# Side-chain substitutions in a nanobody designed against a NifU N-terminal domain protein

The starting design was a 121-residue nanobody, modelled against the NIF system FeS cluster assembly NifU N-terminal domain-containing protein from Sulfurovum.

Target sequence: MIEVKDFKTHGYNVTNEQAGMLNEHYHNPKNRWALQEYNARGIGRNPSNYGQFDLFLLIDDQGSIENVGYEFNGCPTISFVASIYTEEMKGTSLEEALKTAQVSLEEMAAQDNCEECTQMILLAFLGAYENYQNRKNNIDEEYGLKMIENNPSFANQTCG

Starting nanobody: EVQLVESGGGTVQPGGSLRLSCEVSGTGSDIVLMGWDRQAPGKQRELVATIMRFGKTDYADSVKGRFAISRDKDKNTVYLEMNNLKPEDTAVYYCDVILFRSGSDTFGNSWGQGTQVTVSS

A model of the two together, with the target as the first chain:
């Protein structure tokens, strides 16, 4: 395994720009805070270890994700993936972000990828998506909740 | 152990198209970056295209607009669609990945054995 400390071009197949970006996400994770202004909130939860990922979205009038914030517990090293995920979703449409989350969960299931912290991130987005739709339909819902064990993509997963 | 298998190389005429595939197995960790690089005889290995964990792509200037990198939603497979191929695209093409295991805060880096692409009349 390659040490995370430095993504220099020597020893990695990435550009200097990409190496710098990966190092930045690792050392200074982005968007790690609860938003004060949001119109969608979702929680991905793992009851086995009491972990959860709490995602806040501000979606603009055109359906694009204007701002993102998150908090988490139970997975202290998750912030690298969360930083990448939330930075990549900014400026995309909510529907593109939905497709991204669904594809990523399907890939994890197909590959027996048992990174539960990443699963909580993606499930939090699915919860936020439903929460947004519910809020738009005048349903009084504080957040959308998705539990790892209830996701059909992982129902038969045999992670140790 | 991570395994990468490239396929789809071959010989085509200038202006032709090829689709390279890279099947990744044995991960058990998050893939945070996948990519393709290439090495022509007597040349340095150069990055061609990358795709980040959640879909953001980037391309070398020499292939921008002609090549497209993508991932298969049903498999851990990355593709490189190469269009309007030119003789200067002749090279061995390598698939690579950077993995991250969030529980242990460790990275992995792996690449395949390569697939030959030859563009000649």
């Amino acid at each position: 395994m390659i040490e995370v400390k430095d993504f220099k071009t020597h020893g990695y197949n990435v550009t200097n720009e990409q190496a710098g970006m990966l190092n930045e996400h690792y050392h200074n994770p982005k968007n790690r805070w609860a938003l004060q202004e949001y119109n969608a909130r979702g929680i991905g939860r793992n009851p086995s270890n009491y972990g959860q990922f709490d995602l806040f979205l501000l979606i603009d009038d055109q359906g694009s994700i204007e701002n993102v914030g998150y908090e988490f517990n139970g997975c202290p090293t998750i912030s690298f993936v969360a930083s990448i995920y939330t930075e990549e979703m900014k400026g995309t449409s909510l529907e593109e972000a939905l497709k991204t989350a669904q594809v990523s969960l399907e890939e994890m299931a197909a590959q027996d990828n048992c990174e539960e912290c990443t699963q909580m991130i993606l499930l939090a987005f699915l919860g936020a998506y439903e929460n947004y739709q519910n809020r738009k339909n005048n349903i009084d819902e504080e957040y959308g909740l998705k539990m790892i064990e209830n996701n059909p993509s992982f129902a038969n997963q045999t992670c140790g | 152990e991570v395994q990468l298998v490239e396929s789809g190389g071959g010989t085509v005429q200038p202006g032709g198209s090829l689709r390279l595939s890279c099947e990744v197995s044995g991960t058990g960790s998050d893939i945070v970056l996948m990519g393709w690089d290439r090495q022509a005889p007597g040349k340095q290995r150069e990055l061609v295209a990358t795709i980040m964990r959640f879909g953001k792509t980037d391309y070398a200037d020499s292939v921008k607009g002609r090549f497209a990198i993508s991932r298969d939603k049903d498999k851990n497979t990355v593709y490189l669609e190469m269009n309007n191929l030119k003789p200067e695209d002749t090279a061995v093409y390598y698939c690579d990945v950077i993995l991250f295991r969030s529980g242990s805060d460790t990275f992995g880096n792996s690449w395949g054995q390569g697939t030959q692409v030859t563009v000649s009349s």

Residues are numbered sequentially along each chain, without an antibody scheme, and belong to the binder unless marked as the target's. CDR1 lay against target N113, E115 and T118. CDR2 placed F54 among target V81, I84, Y85 and T100 and hydrogen-bonded to target E88. CDR3 covered target F7, Y26, T77 and F80, while the framework reached target N13.

Nothing was measured in a laboratory: all structures and outcomes were computed. Each step was made on, and compared with, the best design so far, here called the template.

## 1. D30V and D105F

D30 in CDR1 hydrogen-bonded to target N113 and T118, and D105 in CDR3 to target Y26. The binder bearing D30V and D105F was predicted to engage the target less tightly than the template, which was retained. No reliable pose emerged, so the contacts offered no explanation.

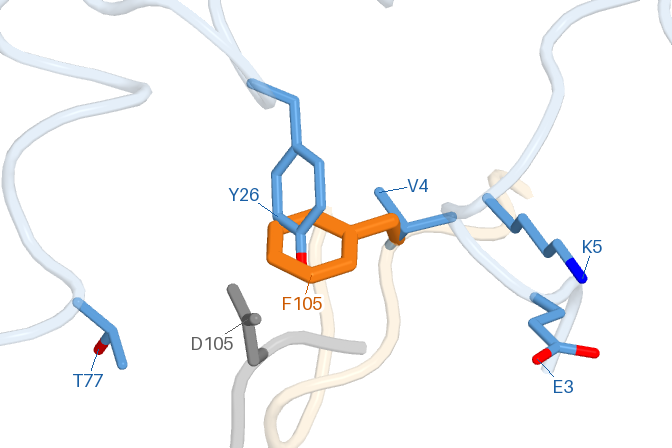
D105F overlaid on the earlier pose near target V4, Y26 and T77, with the old side chain gray, the new one orange and target residues blue. Here and below, any dashes link polar atoms that lie close in one sampled model; the description keeps to bonds found in a majority of the models.

## 2. D105F and N109Q

D105F was next paired with N109Q, also in CDR3. D105 lay against target Y26 and T77, and N109 against target Y12. Predicted binding went up, and both substitutions entered the template.

F105 gave up the hydrogen bond but added packing on target V4, while Q109 stayed on target Y12. A ring plausibly suited this largely nonpolar patch better than a carboxylate, which is costly to strip of water. Neither substitution was isolated, but the result cast suspicion on D30V in step 1.

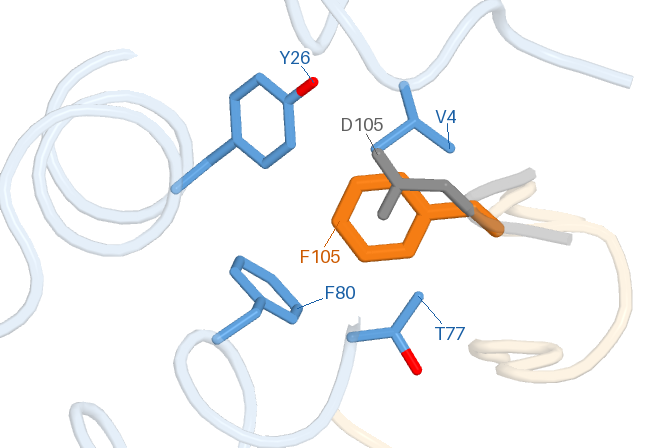
D105F with target V4, Y26, T77 and F80.

## 3. S29F and F107L

S29 in CDR1 bonded through its backbone to target N113, and F107 in CDR3 rested on target V4, F7 and F80. The S29F/F107L variant was expected to bind more strongly than the template and replaced it.

L107 kept that packing and gained a backbone hydrogen bond to target Y12, perhaps because the smaller side chain let the loop settle. F29 kept its backbone bond, and neighbouring T27 and G28 gained bonds to target D112 and N113. Either loop could have supplied the benefit.

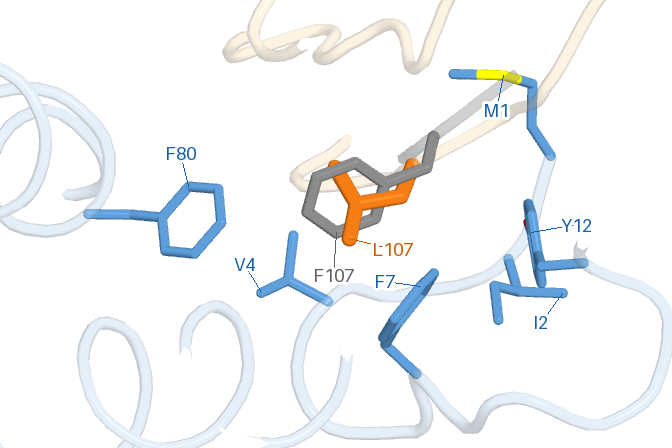
F107L with target V4, F7, Y12 and F80.

## 4. I31L and R101K

I31 in CDR1 only grazed target Y85, as R101 in CDR3 did target E115. With I31L and R101K, the binder was predicted to engage the target far less tightly, and the template stood.

Neither new side chain made substantial contact. F29 moved onto target V81, Y85 and T118, and CDR1 lost hydrogen bonds to target D112 and N113. These conservative substitutions may therefore have disturbed loop shape.

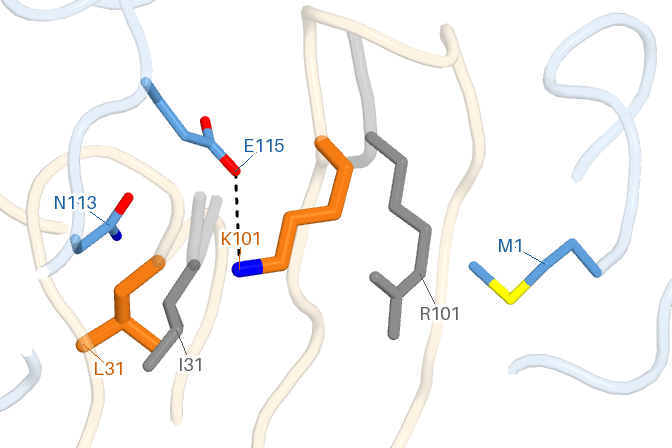
R101K and I31L with target M1, N113 and E115.

## 5. L99Y and Q109A

In CDR3, L99 had no persistent target contact, whereas Q109 lay on target Y12 and hydrogen-bonded to the backbone of target N13. For L99Y with Q109A, computed binding was down, and both were discarded.

Y99 found no partner. A109 still touched target Y12, but a methyl group cannot hydrogen-bond, and the nearby bonds from D37 and L107 also disappeared. This weakened polar network was a plausible cause.

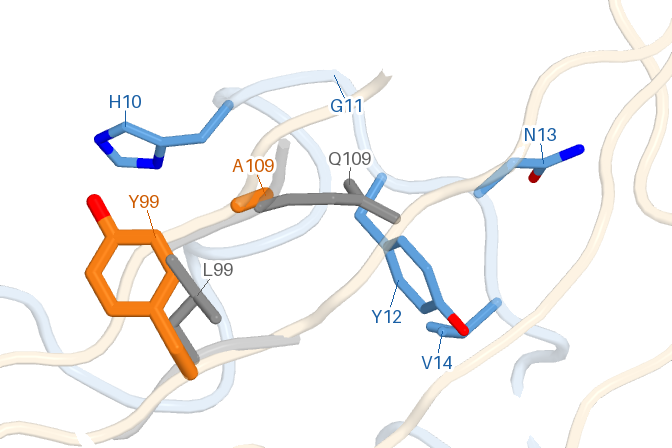
Q109A and L99Y with target Y12, N13 and V14.

## 6. G103N and G108Y

Both CDR3 glycines were peripheral, G103 brushing target E115 and G108 target M1 and Y12. The G103N/G108Y variant was expected to bind about as well as the template, which was kept.

Y108 reached target H10, and N103 made no lasting contact. D37 and T50 lost hydrogen bonds to target N13 and Q18, possibly offsetting the added packing.

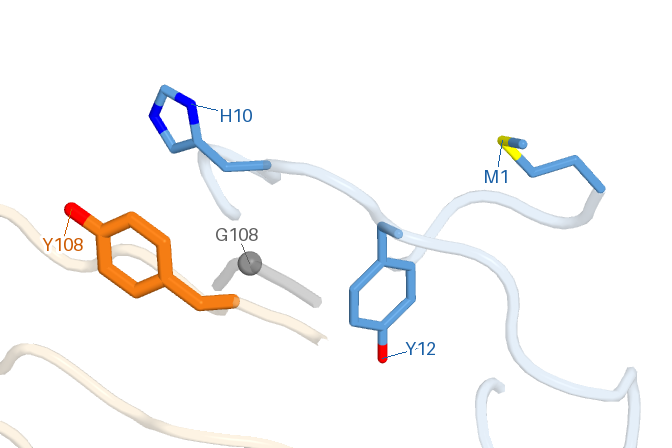
G108Y with target M1, H10 and Y12.

## 7. F100Y, R101L and F105Y

In CDR3, F100 sat on target F80 and V81, R101 skimmed target E115, and F105 covered target V4, Y26, T77 and F80. The binder bearing F100Y, R101L and F105Y was predicted to hold the target much less tightly and was set aside.

Both tyrosines left target F80: Y100 hydrogen-bonded to target T77, and Y105 moved to target P76. Hydroxyl groups probably fitted poorly on this nonpolar surface. However, L101 made no stable contact, and losing R101 had also accompanied the decline in step 4.

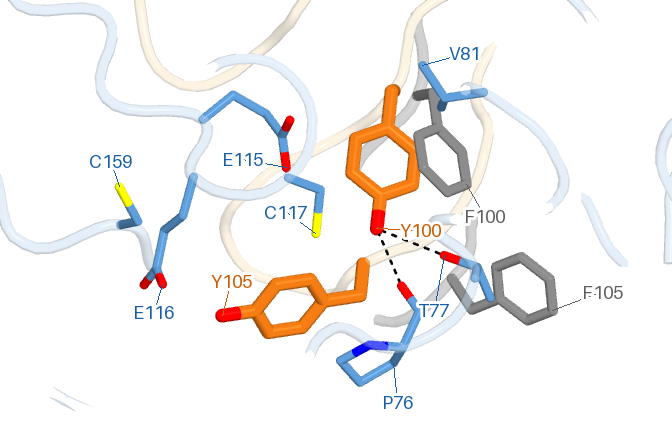
F105Y and F100Y with target P76, T77, V81, E115 and C117.

## 8. G28R, R53S and K56G

The backbone of G28 in CDR1 bonded to target N113. In CDR2, R53 hydrogen-bonded to target Y85 and S104, and K56 lay against target E88. With G28R, R53S and K56G, predicted binding fell sharply, leaving the template unchanged.

The variant could not be placed with confidence. Removing two long, basic side chains near an acidic target residue might have been costly, but no contacts were available to confirm this.

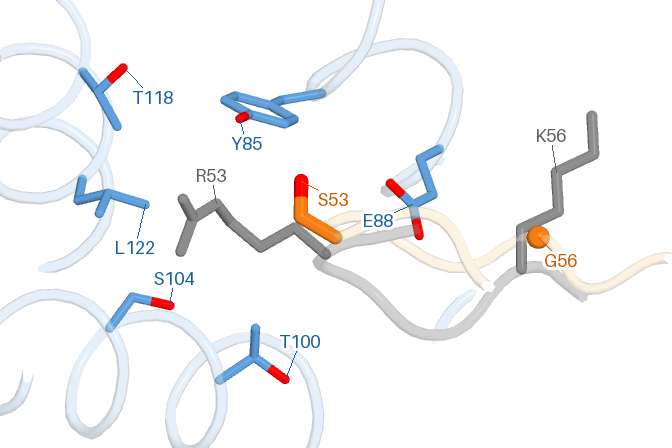
R53S and K56G overlaid on the earlier pose near target Y85, E88, T100 and S104.

## 9. D58E and G108A

D58 in CDR2 sat near the like charge of target E17, and G108 lightly touched target M1 and Y12. The D58E/G108A variant was expected to bind on par with the template and was not adopted.

E58 merely brushed target Q18, and A108 target Y12, so there was apparently little to gain or lose.

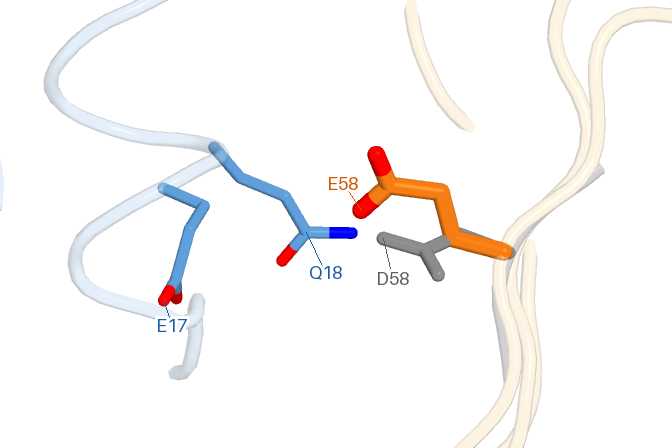
D58E with target E17 and Q18.

## 10. D30E, G55A and G108N

D30 hydrogen-bonded to target Y85 and T118, the backbone of G55 in CDR2 bonded to target E88, and G108 remained peripheral. The binder carrying D30E, G55A and G108N was predicted to engage far more weakly, and none was kept.

No dependable pose was available to explain this. Position 108 had tolerated other residues, so a longer acid near target E115 or the loss of glycine's flexibility in CDR2 seemed likelier causes.

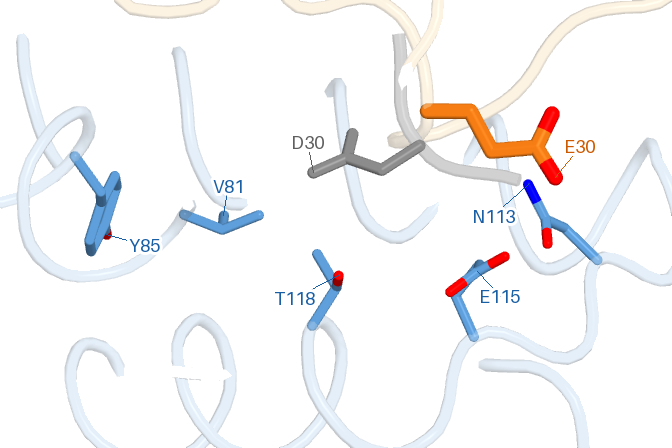
D30E with target Y85, N113, E115 and T118.

## 11. F29I, S102D and Q109R

F29 and Q109 bonded to target N113 and N13, respectively. S102 in CDR3 hydrogen-bonded to target T77 and E115 and touched target C117. For F29I, S102D and Q109R together, computed binding dropped steeply, and the template remained.

I29 scarcely reached target N113, and R109 kept its bond but moved from target Y12 to target V14. D102 retained only a backbone bond to target E115. Replacing a hydroxyl donor with an acid beside that glutamate was probably unfavorable, though it was only one of the changes.

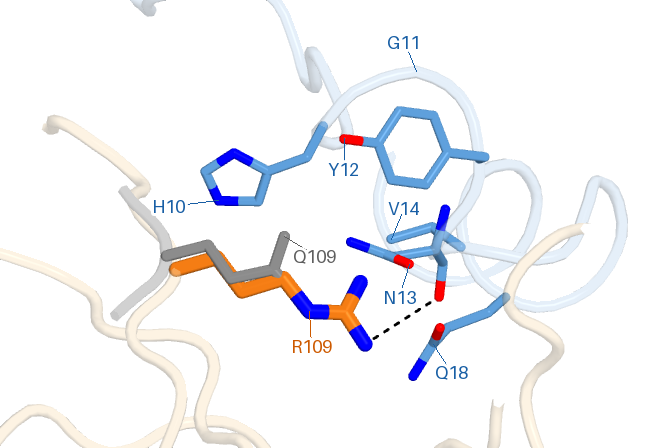
Q109R with target Y12, N13 and V14.

## 12. F29S and L33V

In CDR1, F29 made its backbone bond to target N113, and L33 grazed target V14 and Q18. The F29S/L33V variant was expected to bind much more weakly than the template and was dropped.

The pose shifted. S29 contacted target M108 and N113 and V33 remained marginal, while T27, G28 and D30 lost hydrogen bonds. Taken with step 11, this suggested that F29 helped to shape the loop, although it was never changed alone.

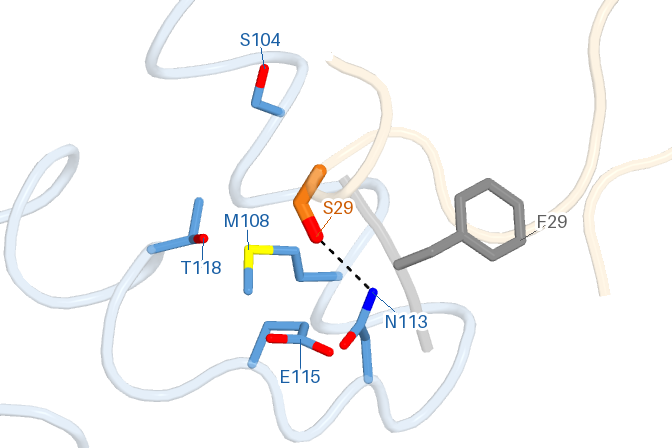
F29S near target M108, N113 and E115, with the old binder overlaid on the new pose.

## 13. G28R and D30T

G28 bonded through its backbone to target N113, and D30 to target Y85 and T118 as before. With G28R and D30T, the binder was predicted to engage more tightly and became the template.

R28 formed a backbone-to-backbone bond with target C114, making G28R a less likely culprit in step 8. T30 kept the bond to target T118 and packed on target V81. Threonine may have suited the site by being short and uncharged yet able to hydrogen-bond, a combination that neither valine nor glutamate offered.

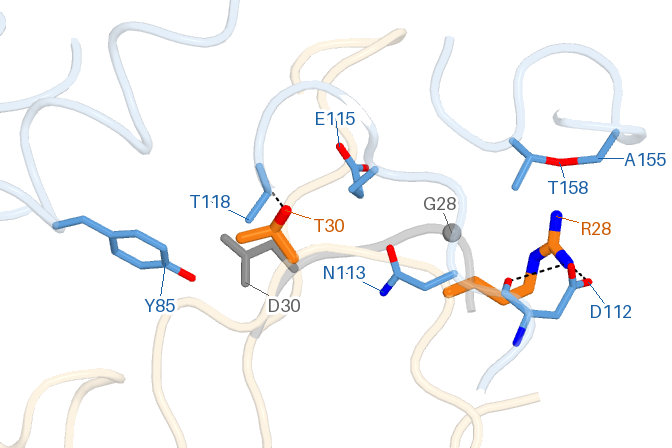
D30T and G28R with target Y85, N113, E115 and T118.

## 14. G26A, V32L and D58T

In CDR1, the backbone of G26 bonded to target Q111, and V32 only just reached target L22, F80 and I84. D58 hydrogen-bonded to target T15, close to target E17. Predicted binding rose with G26A, V32L and D58T, and all were carried forward.

The longer L32 packed against target F80 and I84, and A26 added a backbone bond to target N113. T58 made no sustained contact but removed a like-charge pairing. Fuller nonpolar packing and reduced repulsion could both have contributed.

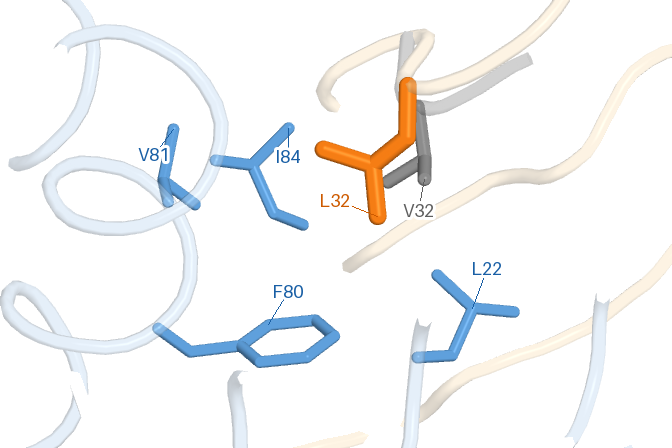
V32L with target L22, F80, V81 and I84.

## 15. R53S and S102E

R53 lay across target Y85, T100 and S104, hydrogen-bonding to the last, while S102 bonded to target T77 and E115. The R53S/S102E variant was expected to bind more weakly, so the template was retained.

S53 gained a backbone bond to target E88 but no longer reached target T100 or S104. E102 bonded to the backbone of target E116, C117 and T118, yet brought its charge beside target E115. Lost reach and repulsion may have outweighed the new bonds.

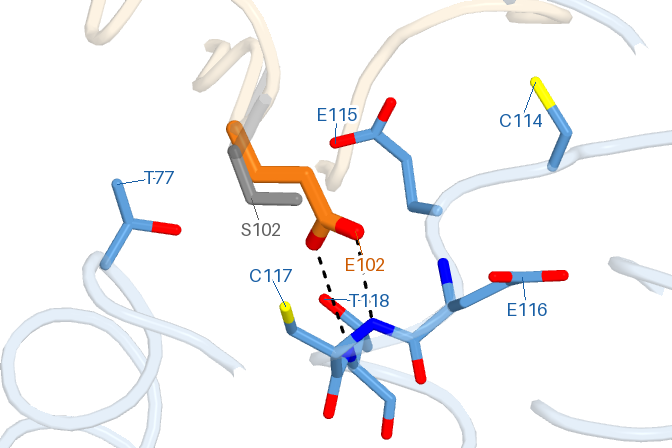
S102E with target T77, E115, E116, C117 and T118.

## 16. A26G, R53S and F100L

A26 bonded to target Q111 and N113, R53 spanned target Y85, T100 and S104, and F100 covered target F80 and V81. The binder bearing A26G, R53S and F100L was predicted to engage less tightly and was not kept.

G26 bonded to target E107 instead, S53 again fell short of target T100 and S104, and L100 lost target V81. Each smaller residue surrendered contacts, so the cost may have been shared.

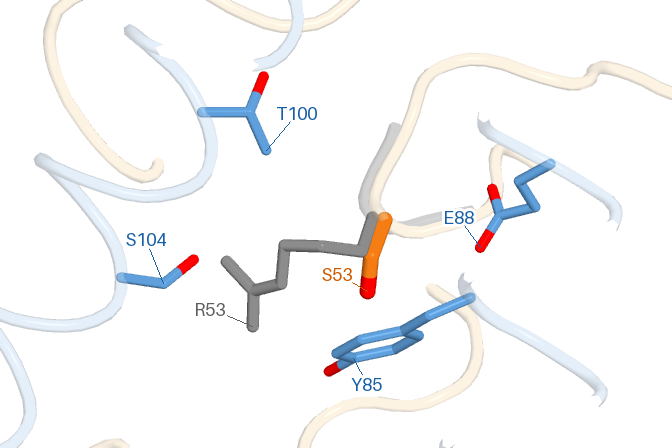
R53S with target Y85, E88, T100 and S104.

## The resulting design and what the predictions favor

The best design came from step 14 and carried G26A, G28R, S29F, D30T, V32L, D58T, D105F, F107L and N109Q. It was predicted to bind far better than the starting nanobody, through a confidently modelled interface.

Final nanobody: EVQLVESGGGTVQPGGSLRLSCEVSATRFTILLMGWDRQAPGKQRELVATIMRFGKTTYADSVKGRFAISRDKDKNTVYLEMNNLKPEDTAVYYCDVILFRSGSFTLGQSWGQGTQVTVSS

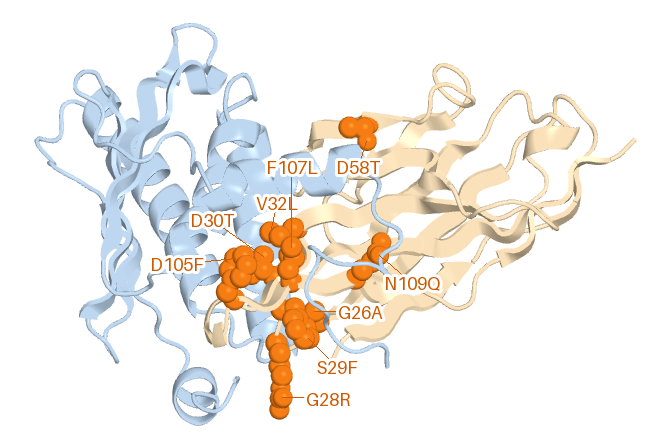
The final complex, with the target pale blue, the binder pale orange and side chains that differ from the start as orange spheres.

Because substitutions were always combined, preferences at single positions remain inferences. The predictions favor nonpolar coverage around target F80, with leucine at binder positions 32 and 107 and phenylalanine at 100 and 105. In CDR2, they favor keeping F54 against target Y85 and M89, a long arginine at 53 reaching target S104, and the backbone bonds from positions 54 to 56 to target E88.

Around this core, they favor a CDR1 backbone bonded along target Q111 to C114, apparently supported by F29, and neutral hydrogen-bonding side chains: T30 at target T118, S102 at target E115 and Q109 at target N13. They argue against acids near target E115, tyrosines on the target F80 patch and shortening R53. They also counsel caution at I31 and R101, where residues with little target contact may still hold the loops in shape.